# Editing an antibody against the ATP synthase epsilon chain

Our target is the ATP synthase epsilon chain: MSLTLRVLAPDKSVFDDTVEEVILPSTTGLLGILPGHISMVTAIDIGVLKLRSSNGNWDSIALMGGFAEVESDDVTVLVNAAELGKSIDKATAEKEFEQAKAALNKLEDQAGNSADKLKAKESLNKARARSQAVGE

Our starting antibody Fv, numbered sequentially along each chain, with H: and L: marking heavy and light residues and target residues left unprefixed: VH: EVQLVQSGAEVKKPGESLKISCKGSGYAFELSFIAWVRQMPGKGLEWMGMILVFLDAQRYSPSFQGQVTISADKSITTAYLQWSSLKASDTAMYYCARFIGIHLTRLAYWGQGTLVTVSS VL: DIVMTQTPLSSPVTLGQPASISCRSSQSFRTSNGNTSISWLQQRPGQPPRLLIYKASNRASGVPDRFSGSGAGTDFTLKISRVEAEDVGVYYCMQVEDFILTFGGGTKVEIK

Predicted starting complex, target first:
């Protein structure tokens, strides 16, 4: 038994193939999807989607938030942006993650605008997701 | 109940602008893929483009890129198709349609159509 | 660009007899395990299109079981096992790939 997984960003299809398992970074926690899963719609957090292909290997996709729908063994993930972990340069992702950490730390050390802190936290979460997707 | 209600028929002259509407009800508008489809008199269906309201993202058929604008207003659950300068060849029936869910497999909800006539 | 080619262009049929409509895609569905985006629409005279079949073979809600879809790869078929007067109209195949919709040219079914 298998699932069809499609990961779509506004400008392209990032992934479109059959898989055996998907783990979604839902806003309510990690969701494991196997064939026969009940129909549902969920919001998708900034995080890492994991998928297991027919050869048993796991791959990762960095997701920048959006929605997913599961129905009749179809999993469609519609997100603001997505990157295959294999396509991300590890050194760049690690550097960007450290830079985002440093940027947030500077704002937490200053009396400042809470909106700027929220944006810095979001940037850190995005950089973390990219770094995590590479390490898989 | 899901309904798509389109604005009424239009009679226009070449060079005039036009904006037609497609009002949805009975569903979560922001998760909608709304497509626009042209049917010239006696001809088949042509996809013009669609909008995903959540991402404010449009995709246009290459045949219609730059010729029309697709937009939406979430506050009144309405999608729009707009011309800045109509041509006689724009005479056609125009449909809006919505997919069930986000899988892009079931284009099940169709508006009643808006007839646009462009003549000198 | 994907092209969807339908045959025949016109299918005059005697009431109660079967009809068969073909749709050929210029590209095959590369990730298909039977979950293709191929759909069939019916447009009765003077009416908007109506969804009949989705994912090649699934009947939409309210569609009689005399309608069936089949096919894979590049070749798909809509069959009407026993044509009734209400089945008069134009039938379109369609598919969606990367947010791009493509319609076939249409097949007119009429009673002779």
């Amino acid at each position: 038994m298998s699932l069809t997984l499609r990961v779509l960003a506004p400008d392209k299809s990032v992934f479109d193939d059959t898989v055996e398992e998907v783990i979604l970074p839902s806003t309510t926690g990690l969701l494991g999807i196997l064939p026969g899963h009940i129909s549902m719609v969920t919001a998708i957090d900034i995080g890492v989607l994991k998928l297991r292909s027919s050869n048993g290997n796991w791959d990762s996709i960095a997701l920048m938030g959006g929605f997913a729908e599961v129905e009749s063994d179809d999993v469609t993930v519609l997100v603001n942006a997505a990157e295959l972990g294999k396509s991300i340069d590890k050194a760049t992702a690690e550097k960007e993650f450290e830079q985002a950490k440093a940027a947030l730390n500077k704002l937490e050390d200053q009396a400042g605008n809470s909106a700027d802190k929220l944006k810095a936290k979001e940037s850190l979460n995005k950089a973390r997701a990219r770094s995590q997707a590479v390490g898989e | 109940e899901v309904q798509l209600v389109q604005s009424g028929a239009e009679v226009k002259k070449p060079g005039e602008s036009l904006k037609i509407s497609c009002k949805g009800s009975g569903y979560a508008f922001e998760l909608s893929f709304i497509a626009w489809v042209r049917q010239m008199p006696g001809k088949g269906l042509e996809w013009m483009g669609m909008i995903l309201v959540f991402l404010d993202a449009q995709r246009y058929s290459p045949s219609f890129q730059g010729q029309v604008t697709i937009s939406a207003d979430k506050s009144i659950t309405t999608a729009y198709l707009q011309w800045s300068s109509l041509k006689a060849s724009d005479t056609a029936m125009y449909y809006c349609a919505r997919f069930i869910g986000i899988h892009l497999t079931r284009l099940a909800y169709w508006g009643q159509g808006t007839l646009v006539t462009v003549s000198s | 660009d994907i092209v969807m080619t339908q045959t025949p262009l016109s299918s005059p049929v005697t009431l109660g007899q079967p009809a068969s409509i073909s749709c050929r895609s210029s590209q095959s569905f590369r990730t298909s395990n039977g979950n293709t985006s191929i759909s069939w629409l019916q447009q009765r005279p003077g009416q908007p299109p109506r969804l009949l079949i989705y994912k090649a073979s699934n009947r939409a809600s309210g569609v009689p079981d005399r309608f069936s879809g089949s096919g894979a790869g590049t070749d798909f078929t809509l069959k009407i096992s026993r044509v009734e007067a209400e089945d008069v109209g134009v039938y379109y195949c369609m598919q969606v790939e990367d947010f791009i919709l493509t319609f076939g040219g249409g097949t007119k079914v009429e009673i002779k």

Every structure and outcome here is a computer prediction, untested by experiment.

## 1. Position H:106

We begin with R to N at position H:106, and this variant should bind the target far less tightly than our baseline, the starting antibody. The arginine, in CDR-H3, forms a salt bridge with target E71. Asparagine is shorter and neutral, so losing that pairing is a likely cause, although the model cannot place the edited antibody reliably. We keep the arginine.

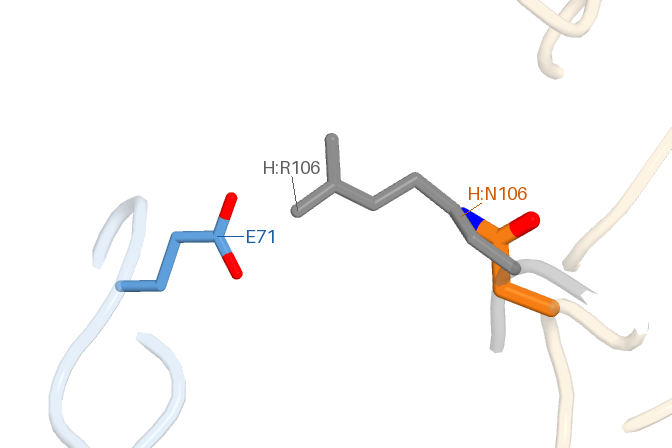
Here is R to N at position H:106 beside E71, with the old side chain gray, the new one orange and the target blue. Dashes in these pictures mark polar contacts in a single prediction; the text goes by what most predictions agree on, which may be fewer bonds.

## 2. Position H:31's light-chain counterpart, L:31

Now take T to A at position L:31. Our model estimates that this leaves binding about the same. The threonine, in CDR-L1, only grazes target T18, and alanine makes no lasting contact, so there seems little to lose. The baseline stays.

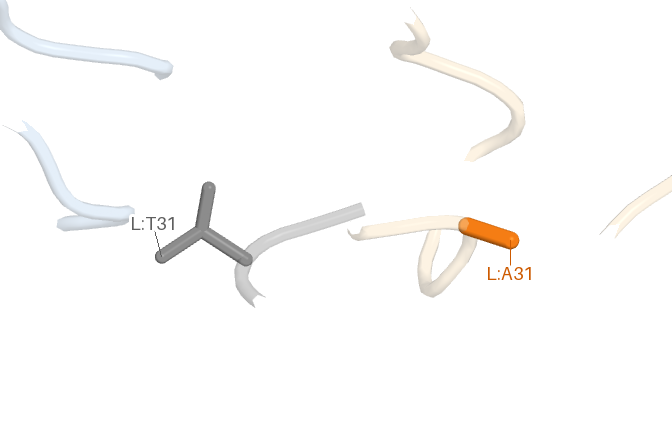
We see T to A at position L:31, with the old binder laid onto the new pose.

## 3. Positions H:54 and H:103

Swapping F to Y at position H:54 and H to R at position H:103 is predicted to leave us a much weaker binder. In the baseline, H:F54 in CDR-H2 rests on target G66 and F67. H:H103 in CDR-H3 hydrogen bonds to E69 and T76, makes a backbone hydrogen bond with R6, and lies against D74 and V75.

Arginine might look attractive near those acids, but it may be too long for a site that suits a compact ring. With two edits and no trustworthy pose, we cannot divide the blame. We keep neither.

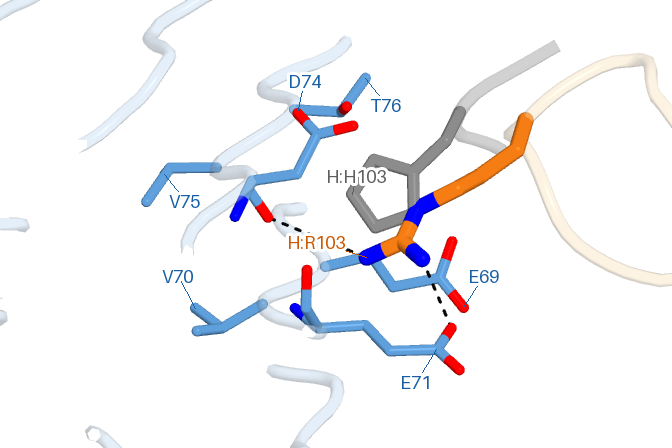
This is H to R at position H:103 among target E69, V70, E71, D74, V75 and T76.

## 4. Positions H:33 and H:101

With F to Y at position H:33 and G to H at position H:101, predicted engagement of the target wanes. H:F33 in CDR-H1 sits against target L78, while H:G101 in CDR-H3 just brushes E69. A hydroxyl beside leucine could be unwelcome, as could a ring where the loop has no side chain at all. The new pose is too uncertain to tell us, and both edits are dropped.

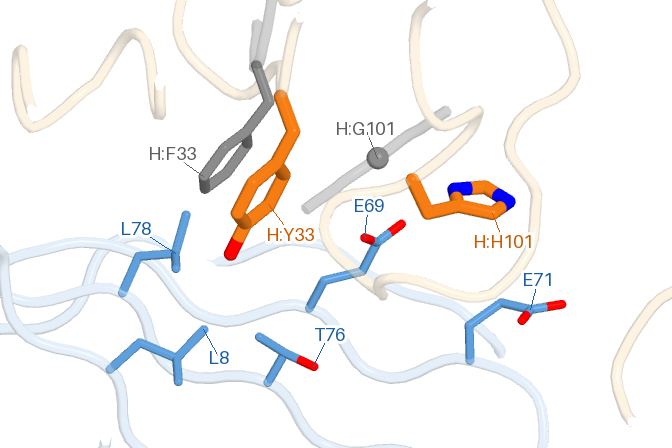
Here are F to Y at position H:33 and G to H at position H:101, with target L8, E69, E71, T76 and L78.

## 5. Positions H:103 and L:35

The design with H to S at position H:103 and N to I at position L:35 should bind less tightly than the baseline. Serine is probably too small to span the histidine's partners, and isoleucine's side chain cannot make the hydrogen bond that L:N35, in CDR-L1, offers target T4. Either loss could matter, but we have no dependable structure to check. The baseline stands.

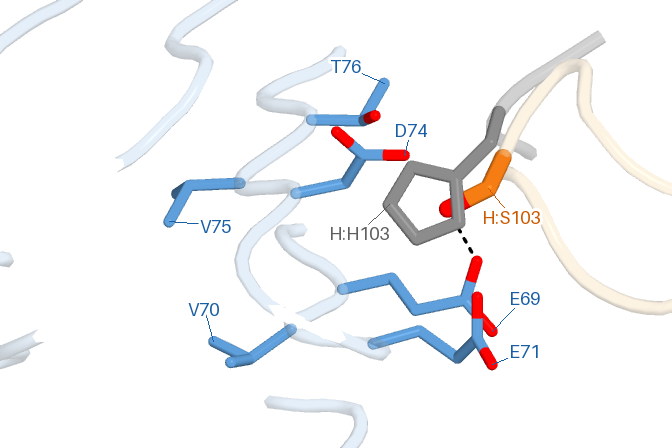
We see H to S at position H:103 with target E69, V70, E71, D74, V75 and T76.

## 6. Position L:33

Next comes N to Y at position L:33, which our model estimates makes little difference to binding. This CDR-L1 asparagine skims target S2 and T4, and tyrosine merely skims T4. The position seems to have room for a ring without giving it much to hold. We retain asparagine.

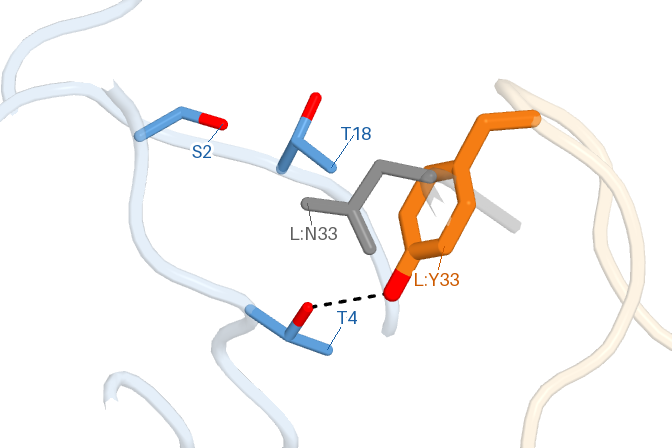
This is N to Y at position L:33 near target S2, T4 and T18.

## 7. Positions L:37 and L:99

Swapping S to Y at position L:37 and F to L at position L:99 is expected to give us a stronger binder. The CDR-L1 serine has no stable partner, whereas tyrosine reaches target R6, lying against it and forming a hydrogen bond. In CDR-L3, leucine trades the phenylalanine's contact with L8 for P10 and L78. L:T31 also settles against T4.

Tyrosine's reach and leucine's fit on a nonpolar patch are both plausible contributors, and we cannot separate them. Both edits enter the new baseline.

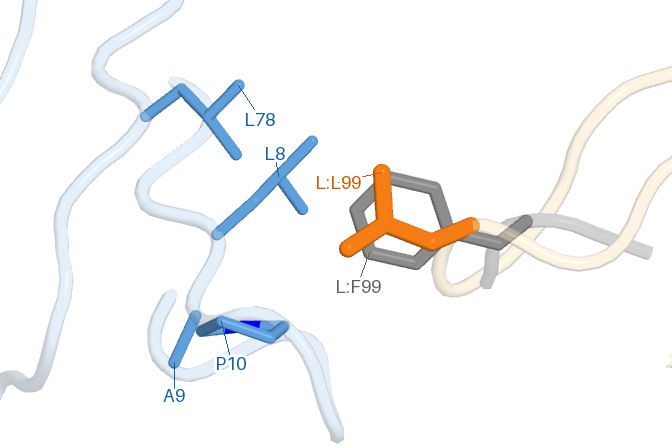
Here is F to L at position L:99 with target L8, A9, P10 and L78.

## 8. Position H:106

With R to G at position H:106, modelled engagement of the target weakens. The salt bridge to E71 disappears, and glycine supplies nothing in its place. CDR-L1 gains contacts with target D16 and D17 while losing some with T4, and H:H103 leaves V75. Two neutral replacements now suggest that the arginine's charge and reach matter, so it stays.

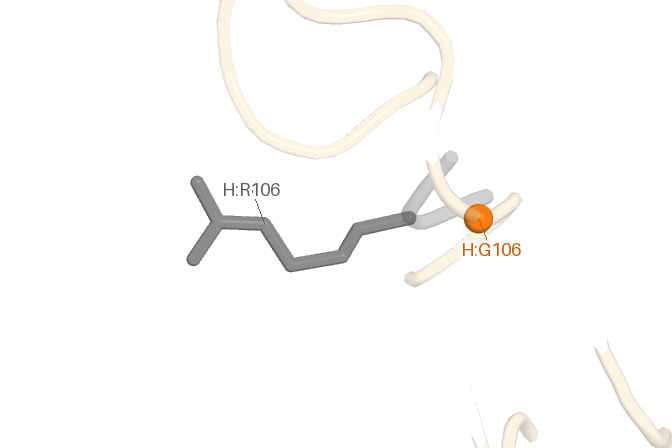
We see R to G at position H:106, with the old binder superimposed on the new pose.

## 9. Position H:102

The variant with I to L at position H:102 should bind more tightly than the baseline. At this CDR-H3 position, both residues touch target F67 and E69 and make a backbone hydrogen bond with E69. Leucine gives up A68 and T76 and reaches L78. Next door, H:H103 gains a hydrogen bond to E69, while L:T31 loses T4.

These side chains are the same size, so the gain probably comes from shape: moving the branch away from the backbone may help the loop sit against the target strand. We carry leucine forward.

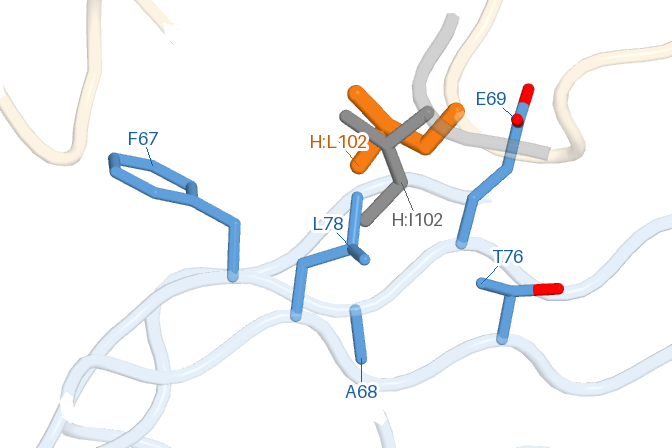
This is I to L at position H:102 among target F67, A68, E69, T76 and L78.

## 10. Position L:35

For N to T at position L:35, our model estimates essentially unchanged binding. In the current baseline this asparagine no longer holds T4 steadily, and threonine only brushes it. Exchanging small polar residues at such a loose contact appears to matter little, and we keep the baseline.

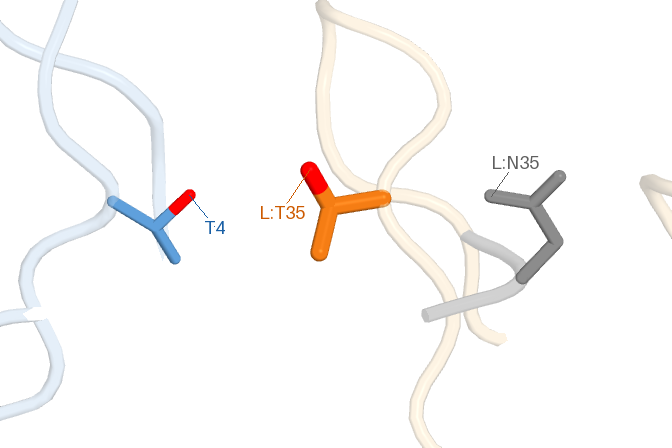
Here is N to T at position L:35 near target T4, with the old binder overlaid on the new pose.

## 11. Positions H:106 and L:31

Swapping R to W at position H:106 and T to D at position L:31 is predicted to leave a weaker binder. The E71 salt bridge goes, as does a faint contact with D16, and neither new residue finds a steady partner. The antibody shifts, gaining contacts that include H:I100 with V41, while H:L55 and H:A57 lose P10 and H:L102 loses F67.

Bulk apparently does not replace charge, though an aspartate near the acidic D16 could also contribute. We discard both edits.

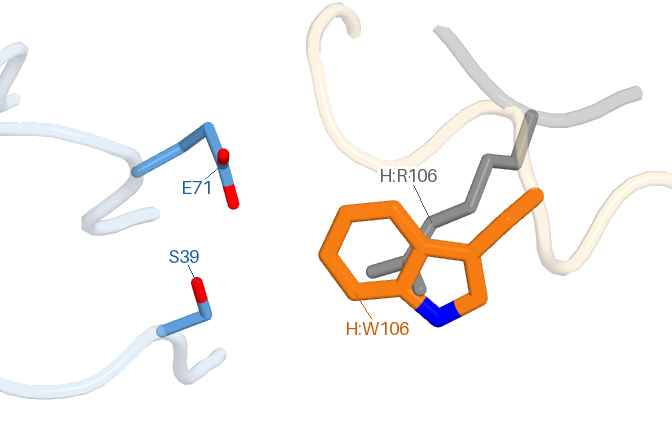
We see R to W at position H:106 with target S39 and E71, the old binder laid onto the new pose.

## 12. Position H:103

With H to Y at position H:103, predicted engagement falls sharply. This time the histidine changes alone, so we can assign the effect to it. No reliable pose emerges, but a reasonable inference is that the larger ring cannot reproduce histidine's hydrogen bonds to E69 and T76 in the same space. Histidine remains.

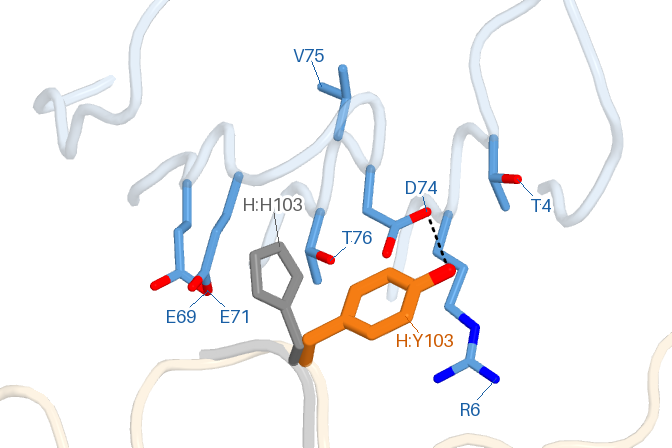
This is H to Y at position H:103 among target T4, R6, E69, E71, D74, V75 and T76.

## 13. Positions H:52 and H:54

The design with L to F at position H:52 and F to A at position H:54 should bind more tightly than the baseline. Follow the aromatic ring within CDR-H2. Beforehand, H:L52 touches target P10 and H:F54 covers F67 and L78. Afterwards, H:F52 covers F67 and L78, and the small H:A54 still touches F67.

The edits may complement each other, one making room for the other's ring. H:L55 loses P10 and N80, and H:L102 loses F67, so contacts alone do not explain the gain. The pair joins our baseline.

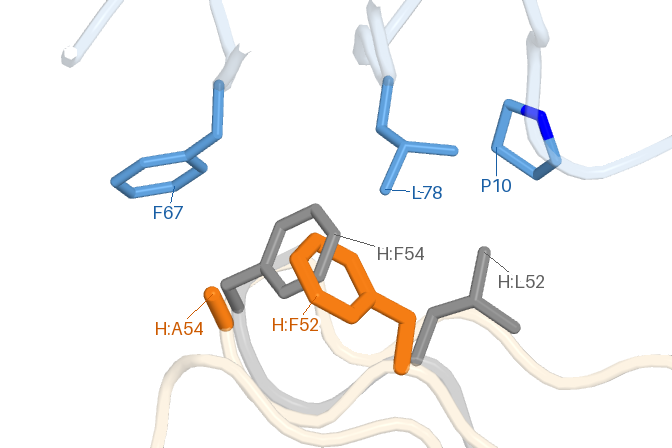
Here are L to F at position H:52 and F to A at position H:54, with target P10, F67 and L78.

## 14. Positions H:102 and H:103

Now combine L to F at position H:102 with H to S at position H:103. Our model estimates that binding hardly changes. Serine keeps only the backbone hydrogen bond with R6, and H:R106 loses its salt bridge. Phenylalanine, however, adds F67, A68 and T76 to the leucine's contacts, and H:L55 reaches L78.

Broader packing may be paying for the lost polar contacts, which suggests that even the histidine and the salt bridge can be compensated for. We stay with the baseline.

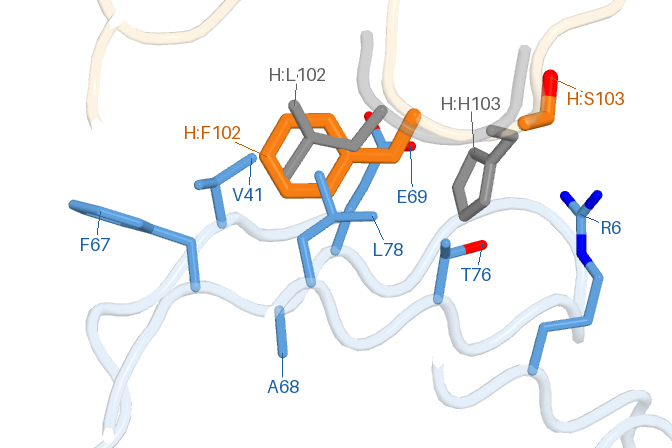
We see L to F at position H:102 and H to S at position H:103, with target R6, V41, F67, A68, E69, T76 and L78.

## 15. Positions H:54 and L:98

Swapping A to R at position H:54 and D to N at position L:98 is expected to leave a far weaker binder. Arginine still touches F67, and the CDR-L3 asparagine grazes S13 just as aspartate does. Elsewhere, H:R59 loses packing against D11, L:L99 loses P10, and H:L102 trades L78 for F67 and T76.

A charge against nonpolar F67 may be costly, but these modest changes do not clearly account for so large a drop. Neither edit is kept.

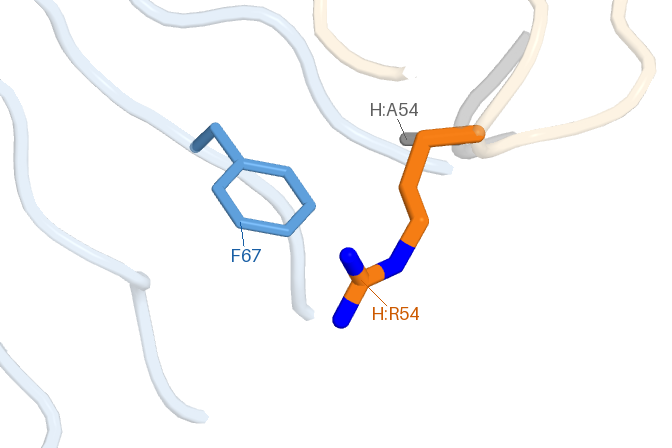
This is A to R at position H:54 beside target F67.

## 16. Position L:32

With S to H at position L:32, predicted engagement persists about unchanged. The CDR-L1 serine hydrogen bonds to target T18, while histidine only skims D17 and T18. That bond seems to be worth little, perhaps because water can replace it. Serine stays.

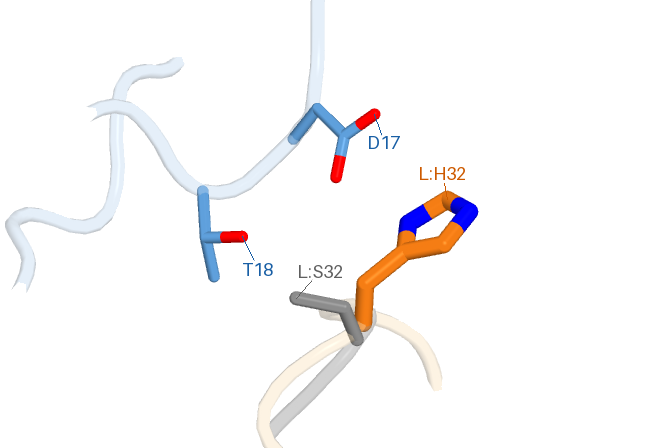
Here is S to H at position L:32 near target D17 and T18.

## 17. Position H:52

The variant with F to I at position H:52 should bind more tightly than the baseline. Isoleucine keeps target L78 and exchanges F67 for P10. Nearby, H:L55 gains P10, L78 and N80, although H:L102 loses L78 and H:H103 loses V75. The smaller, branched side chain may let CDR-H2 settle more fully onto this patch, where a ring is evidently unnecessary. We adopt it.

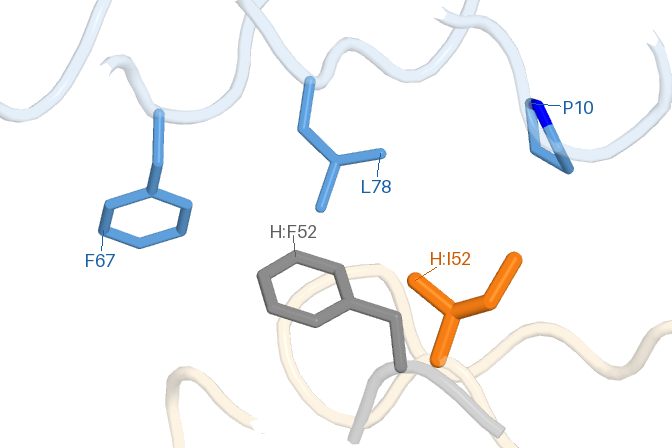
We see F to I at position H:52 with target P10, F67 and L78.

## What this target wants

That gives us our best design, predicted to bind far better than the start: VH: EVQLVQSGAEVKKPGESLKISCKGSGYAFELSFIAWVRQMPGKGLEWMGMIIVALDAQRYSPSFQGQVTISADKSITTAYLQWSSLKASDTAMYYCARFIGLHLTRLAYWGQGTLVTVSS VL: DIVMTQTPLSSPVTLGQPASISCRSSQSFRTSNGNTYISWLQQRPGQPPRLLIYKASNRASGVPDRFSGSGAGTDFTLKISRVEAEDVGVYYCMQVEDLILTFGGGTKVEIK

It carries L to I at position H:52, F to A at position H:54, I to L at position H:102, S to Y at position L:37 and F to L at position L:99.

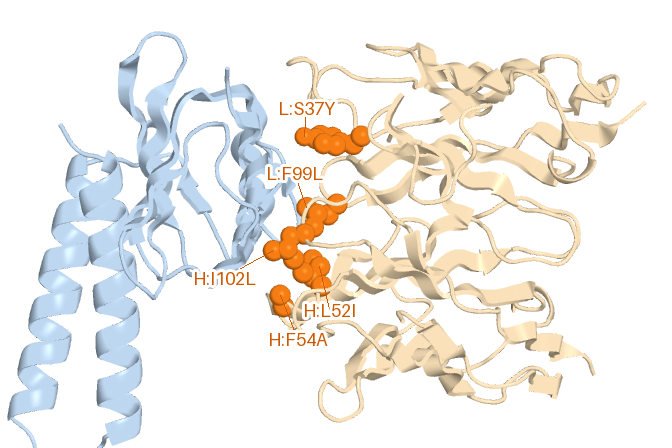
The whole final complex shows the target in pale blue, the binder in pale orange and the side chains that differ from the start as orange spheres.

So what do the predictions favor? First, they favor nonpolar cover over target P10, F67 and L78. H:I52, H:A54, H:L55, H:L102 and L:L99 provide it, supported by H:L31, H:F33 and H:A57. Shape appears to count for more than bulk.

Second, they favor a polar grip from CDR-H3: a backbone hydrogen bond from H:102 to E69, histidine at H:103 for E69 and T76, and arginine at H:106 for E71. On the light chain, L:K55 pairs with D74, and L:Y37, tested only alongside L:L99, ends up lying against R6 and hydrogen bonding to D16.

Finally, they argue against larger residues at H:103 and neutral ones at H:106. Serine at H:103 breaks even only alongside phenylalanine at H:102. Avoid pairing arginine at H:54 with asparagine at L:98, or tyrosine at H:33 with histidine at H:101. Single edits at L:31, L:32, L:33 and L:35 scarcely move predicted binding, so the better prospects seem to lie in refining the nonpolar fit while preserving the polar grip.